The target is a Uma2 family endonuclease from a Planctomycetaceae bacterium, possibly a single domain of it.

Target sequence: MSRATRYVDLGPKLADYEQAGVLEYLVRALDPVEVFLFRQEQGTLLERPLDADGLYRLISFPGLWLGPQALLVGDTRRLRAVVDLGLSTPEHAEFVARLAEGPAAGS

Starting binder: QKEKKSKKLFEIIFSKDPKNPNKIIINASASLGEKPKEKAKSQTAPASSKFRKRFKAQKQEMLDYLKSKDSKYVDELKEDADVFFDLFERALQ

Folding the sequences together gives this model.
């Protein structure tokens, strides 16, 4: 796989999204068929490798776990199973609680 | 010359809401190798149940955009959008 071909049309988008403060950027390319996850680190969007088990795990959306292999082959049952595992994590529960509270912190 | 166009892709960006740090903004778009000048996206991720309404509206805007295109990749982009939106809706339960 060629790095230049992989990113040829993403460079301007990455620069724009970096300046806009995008936290994470998920791309599903169609031709060639690829999936990328970029994560902002100190103002730069850097491509994330897959975790050792072949998953992307988003930080901006805790509990959103994605299996790009299952996505690419259309295995929606596995995609849902992977998401269900992420939904069972404590960081997802904390995320949901933050969304329900809104800007006013309740204690 | 066959690589003068933007890559054919489906993309999702996750941003912090500048007015509400507890919220994230999720924007989805699709490209058929053209530079999108008129992305029909808006800040879409308010907290709680309004997030689902906003998310559905964003999906519909993307499907309407794809419907206006005449490319064999349109069906694949629609399926990608359906899968991603379904996963996100599930993750918000």
């Amino acid at each position: 796989m060629s790095r230049a071909t992989r990113y040829v049309d993403l460079g301007p988008k990455l620069a724009d999204y970096e300046q806009a403060g995008v936290l994470e950027y998920l791309v599903r390319a169609l031709d060639p068929v690829e999936v990328f996850l970029f994560r902002q680190e100190q103002g730069t969007l850097l491509e994330r490798p897959l975790d050792a088990d072949g998953l992307y795990r988003l930080i901006s959306f805790p509990g959103l776990w994605l299996g790009p292999q299952a996505l690419l082959v259309g295995d929606t049952r596995r995609l849902r199973a992977v998401v269900d595992l992420g939904l069972s994590t404590p960081e997802h529960a904390e995320f949901v609680a933050r969304l329900a509270e809104g800007p006013a912190a309740g204690s | 010359q066959k690589e003068k166009k933007s890559k054919k892709l489906f993309e999702i960006i996750f941003s912090k809401d500048p007015k509400n740090p507890n919220k994230i903004i999720i924007n989805a778009s699709a490209s058929l190798g053209e530079k999108p000048k008129e992305k029909a996206k808006s800040q879409t991720a308010p907290a709680s149940s309004k997030f689902r309404k906003r998310f559905k509206a964003q999906k519909q805007e993307m499907l309407d955009y794809l419907k206006s295109k005449d490319s064999k990749y349109v069906d694949e982009l629609k399926e990608d959008a359906d899968v991603f939106f379904d996963l996100f809706e599930r993750a918000l339960q």

Every structure and binding outcome described here is a computational prediction, and none comes from an experiment.

The first candidate makes the binder edits F10D and K39W. F10, in the first strand, forms a backbone hydrogen bond with target R28, while K39 lies in a loop with no steady target contact. The pair is predicted to weaken binding, and no reliable complex emerges. Aspartate is poorly suited to strands and may unsettle the pairing, though the tryptophan could also contribute.

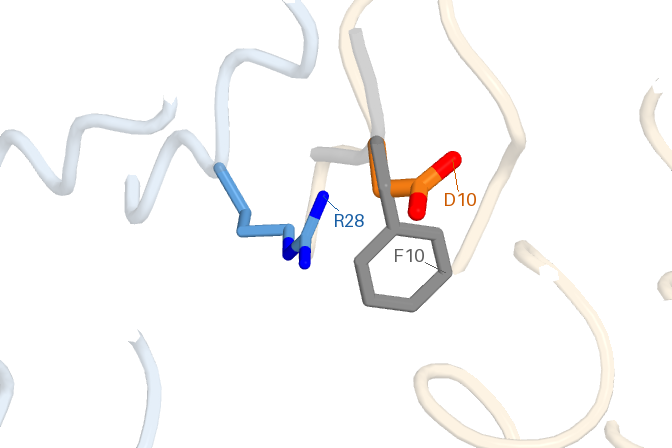
F10D beside target R28, with the old side chain in gray, the new one in orange and target residues in blue. These views use one predicted model apiece and draw its polar contacts as dashes; the description keeps to bonds found in a majority of the models.

The next candidate combines E11K and F84M. Binder E11 forms a salt bridge with target K13 and hydrogen bonds with Y17 and Y25, and F84, in the second helix, rests against target L26 and L71. The calculation disfavors the pair and leaves the binder's placement uncertain. Lysine would put like charges together at K13, and methionine gives up a rigid hydrophobic ring, so either could be responsible.

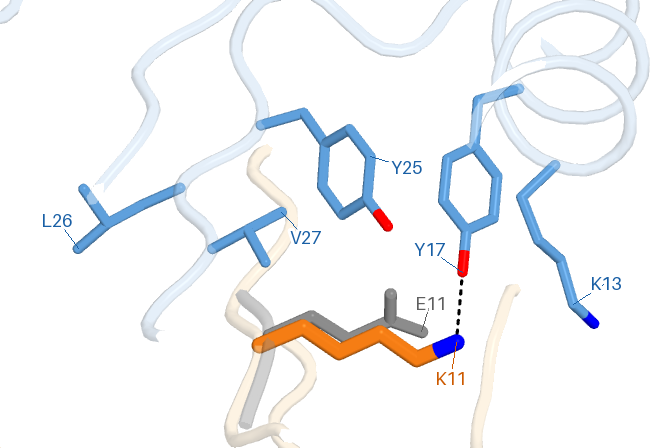
E11K with target K13, Y17, Y25, L26 and V27.

D80P and R90F both alter the second helix. Binder D80 pairs with target R28, and R90 pairs with target D84 while lying close to the like-charged R80. The result is a predicted loss, without a dependable binding mode. Neither replacement can form a salt bridge, and proline probably distorts the helix as well.

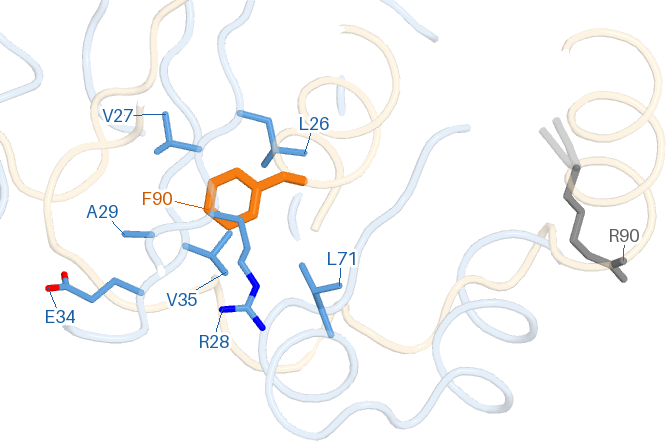
R90F, with the variant laid onto the parent's pose and target L26 to A29, E34, V35 and L71 drawn.

In the same helix, D86R replaces a salt bridge partner of target R80, and F88Y alters a ring that touches target L64. This candidate is predicted to bind worse, and its position on the target is unresolved. Repulsion between arginines and a hydroxyl in a hydrophobic contact are both plausible costs.

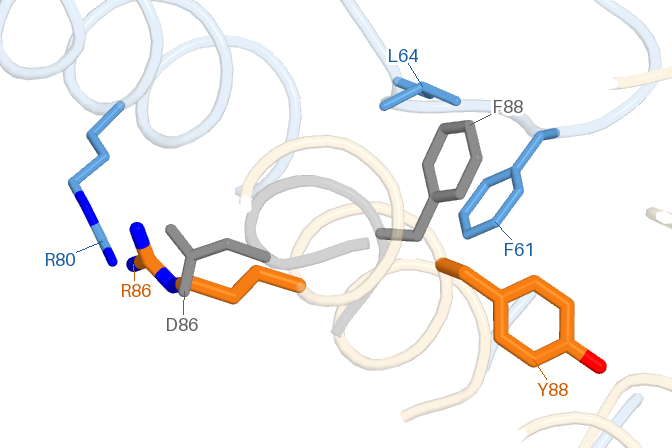
F88Y and D86R, laid onto the parent's pose, with target F61, L64 and R80.

L9S edits a first-strand leucine that lies against target V27. It is predicted to diminish binding, and no trustworthy complex is found. Serine is probably too small and polar to cover the valine.

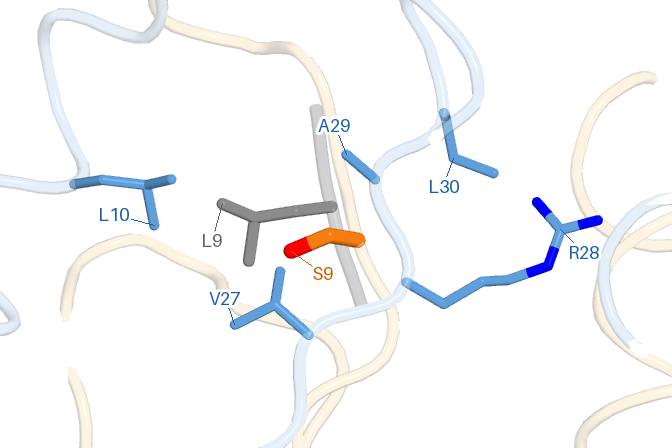
L9S with target L10 and V27 to L30.

I24Q changes a second-strand residue in contact with target F61 and F95. The calculation disfavors it and cannot place the binder with confidence. These aromatic rings likely need a hydrophobic partner, whereas glutamine brings an amide that is costly to bury.

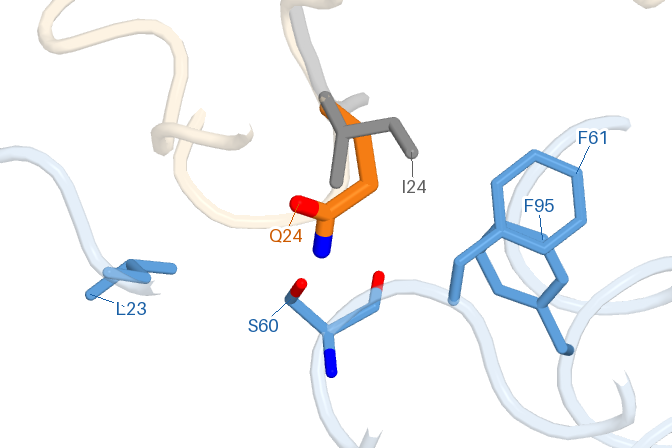
I24Q with target L23, S60, F61 and F95.

I12V shortens a residue whose backbone hydrogen-bonds to target L26. Predicted binding is essentially unchanged, so the parent stays. Valine keeps the backbone bond, as might be expected of another branched side chain that suits a strand.

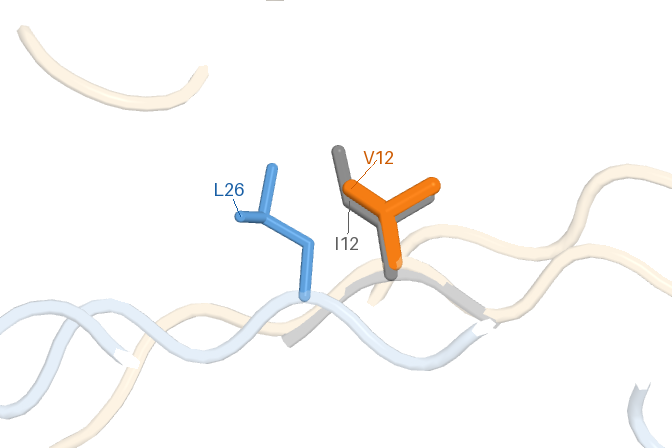
I12V beside target L26.

R90M removes the binder arginine that lies between the opposite charges of target R80 and D84. The calculation shows no clear preference, and the edit is not kept. Methionine makes no steady contact, the pose shifts, and binder N20, I24 and Y73 lose contacts with target P103, F61 and L30, respectively. Relief from repulsion may offset the lost salt bridge.

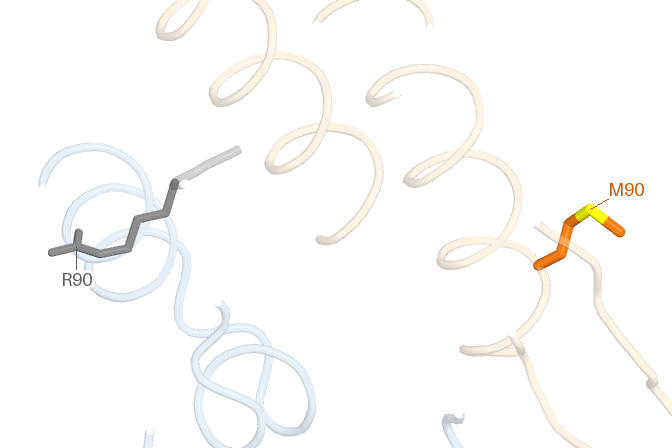
R90M, with the old binder laid onto the new pose and no target residue near enough to draw.

E79R reverses the charge of a second-helix residue that has no steady target contact. It is predicted to strengthen binding and becomes the parent. The arginine only grazes target G74, while binder L9 gains a contact with target A29 and I24 loses one with F61. These small changes do not explain the gain.

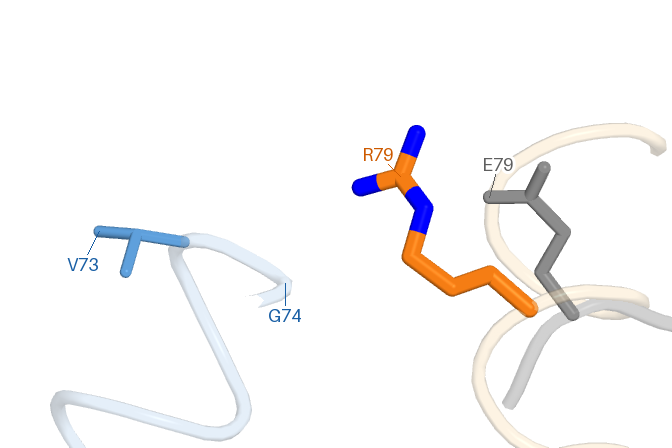
E79R with target V73 and G74.

L87E and F88A come next. Binder L87 nestles against target L79, R80 and V83, and F88 meets target L64. The predicted loss is large, with no reliable complex. Introducing a charge and removing a ring together probably dismantle the helix's hydrophobic contact, although their shares cannot be separated.

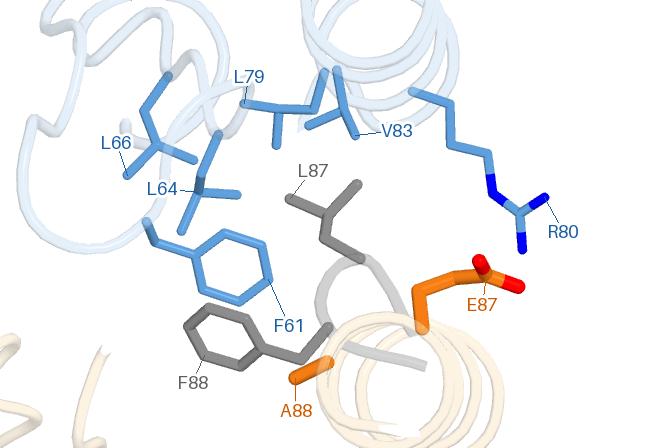
L87E and F88A, laid onto the parent's pose, with target F61, L64, L66, L79, R80 and V83.

Another candidate pairs L9M with E76R. In the parent, L9 touches target K13, V27 and A29, and E76 lies against target L30. Binding is predicted to weaken. Methionine keeps the leucine's contacts and adds target L10, while the arginine gives up L30 and approaches target R28. Repulsion there is a plausible cause, though neither edit is tested alone.

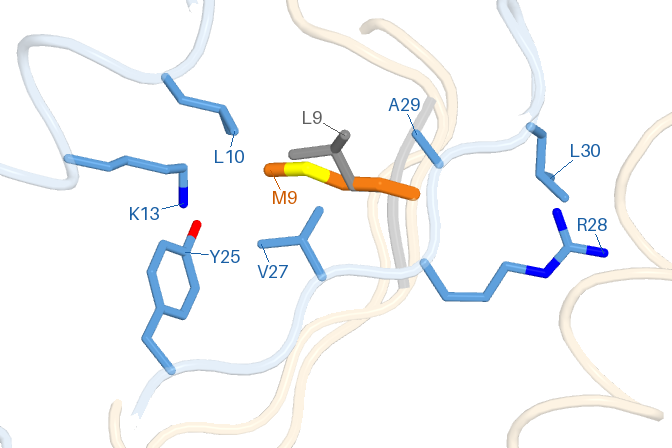
L9M with target L10, K13, Y25 and V27 to L30.

D80Y and R90Q replace the binder's salt bridge partners for target R28 and D84. The pair is disfavored by the calculation. Tyrosine lies against target L71 and hydrogen-bonds to its backbone, and glutamine only brushes target R80, D84 and L87. The start of the first strand also appears to slip, with binder K7 taking over K8's backbone bond to target L30. The new contacts seemingly fail to repay the lost bridges and altered pairing.

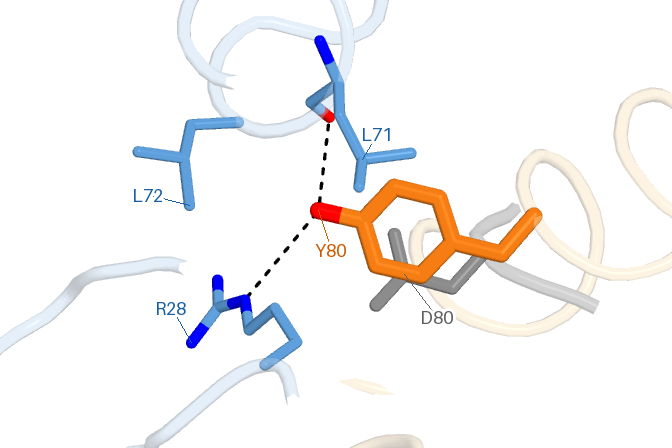
D80Y with target R28, L71 and L72.

I12V returns alongside N20D. Binder I12 bonds through its backbone to target L26, and N20, in a loop, has no steady contact in this parent. Together they give a predicted gain, and both are carried forward. Valine preserves the backbone bond and aspartate skims target G102 and P103; binder P46 gains contact with target L99 as K16 leaves L23. I12V was neutral on an earlier parent, but N20D is untested alone, so the gain belongs to the pair.

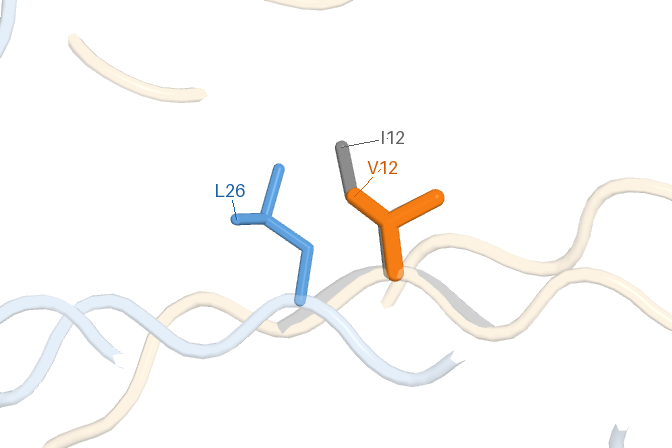
I12V next to target L26.

K8P edits the loop residue just before the first strand, where the backbone hydrogen-bonds to target L30. It is predicted to boost binding and joins the parent. Proline keeps that bond, which its carbonyl can still accept, and adds contact with L30, although binder P46 leaves target L99. The ring may both cover the leucine and stiffen the entry to the strand.

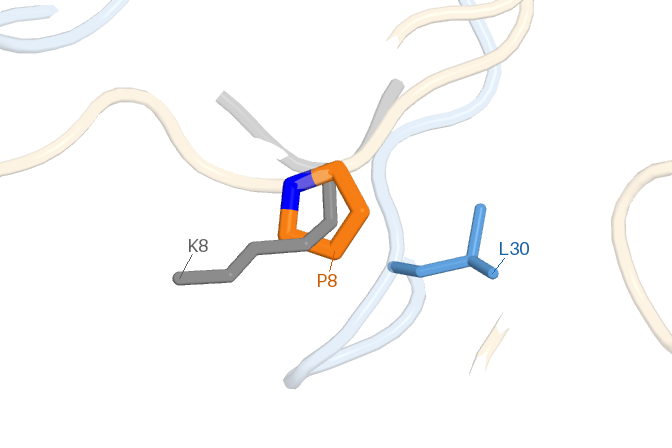
K8P beside target L30.

F10L is combined with A45V. Binder F10 makes the backbone bond to target R28, and A45 is a loop residue without steady contact. The candidate is predicted to bind worse. Leucine retains the bond and leans on R28, while valine stays clear of the target. Binder K7 and F84 gain contacts with target Y7 and R28, but L9 loses K13 and E11 loses V27, suggesting a less favorable seating of the strand.

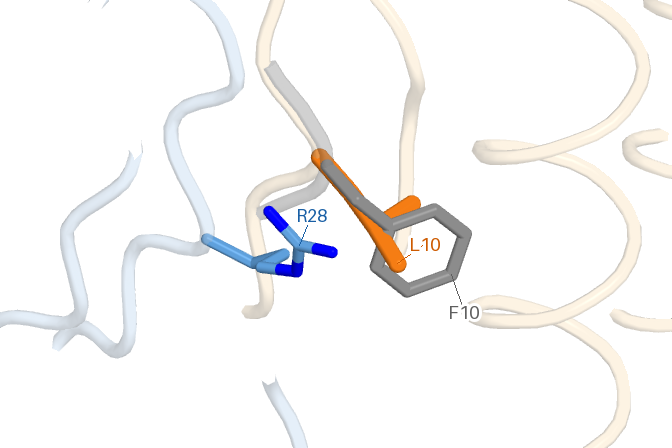
F10L beside target R28.

F10L is then paired with E3P, changing the same partner of target R28 and a loop residue that makes no steady contact. Binding is predicted to diminish sharply. The backbone bond survives and the proline makes no lasting contact. Again binder F84 meets target R28, while L9 and E11 lose K13 and V27. The recurrence suggests that the phenylalanine helps position the strand, but F10L is never isolated, and the contacts do not explain the larger loss.

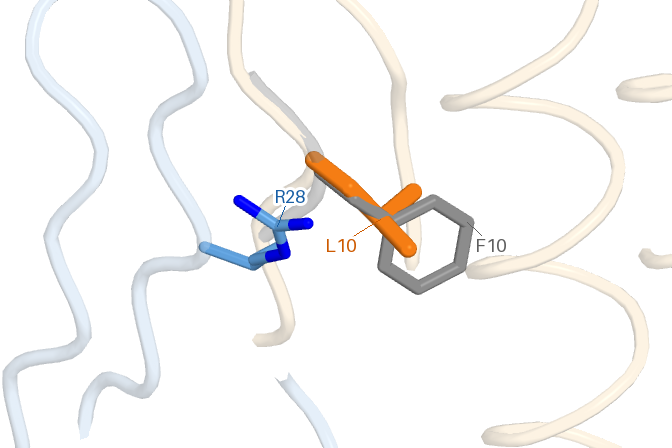
F10L from the candidate with E3P, beside target R28.

K2F and S15M change a loop residue without steady contact and a strand residue that lightly touches target V22 and L23. Predicted binding stays about level, and neither edit is kept. The phenylalanine finds no steady partner, while methionine settles against target A20 and V22. Binder E11 and I24 lose contacts with target V27 and S60, perhaps cancelling any benefit.

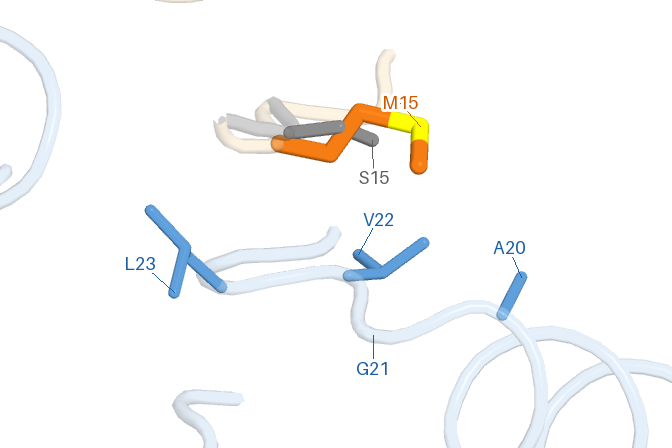
S15M with target A20, G21, V22 and L23.

The best design carries K8P, I12V, N20D and E79R. It is predicted to bind far better than the starting binder, with a confidently modelled interface.

Final binder: QKEKKSKPLFEVIFSKDPKDPNKIIINASASLGEKPKEKAKSQTAPASSKFRKRFKAQKQEMLDYLKSKDSKYVDELKRDADVFFDLFERALQ

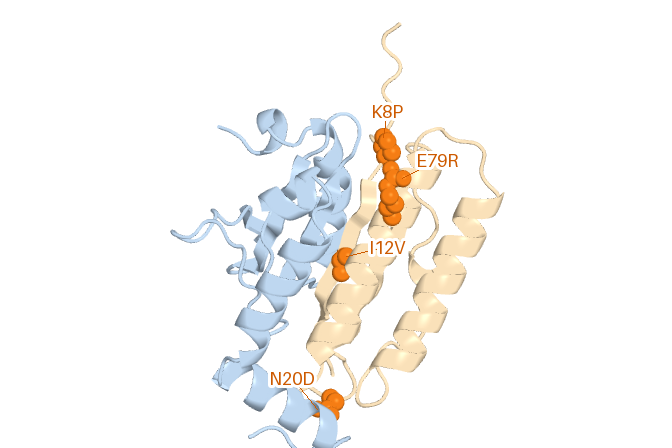
The final complex, with the target in pale blue, the binder in pale orange and the side chains that differ from the start as orange spheres.

For this target, the predictions favor a binder strand whose backbone pairs along target L23 to L30, through binder positions 8, 10, 12 and 14. They favor proline at 8, a sizeable hydrophobic residue at 9, phenylalanine at 10 and either valine or isoleucine at 12. Glutamate at 11 complements target K13, Y17 and Y25.

Beside the strand, the modelled interface relies on hydrophobic side chains: binder F14, I24 and I26 around target F61, and F84, L87 and F88 against target L26, L71, L79, V83 and L64. Acidic binder residues at 76, 80 and 86 match target R28 and R80, whereas the arginine at 90 appears dispensable. Arginine at 79 is favored, as is aspartate at 20 together with valine at 12, for reasons the contacts leave open.

The calculations argue against polar replacements at binder positions 9 and 24. With less certainty, because the edits came in pairs, they also disfavor replacing F10, stripping hydrophobic bulk from 87 and 88, putting proline at 80, and facing target K13, R28 or R80 with new positive charges.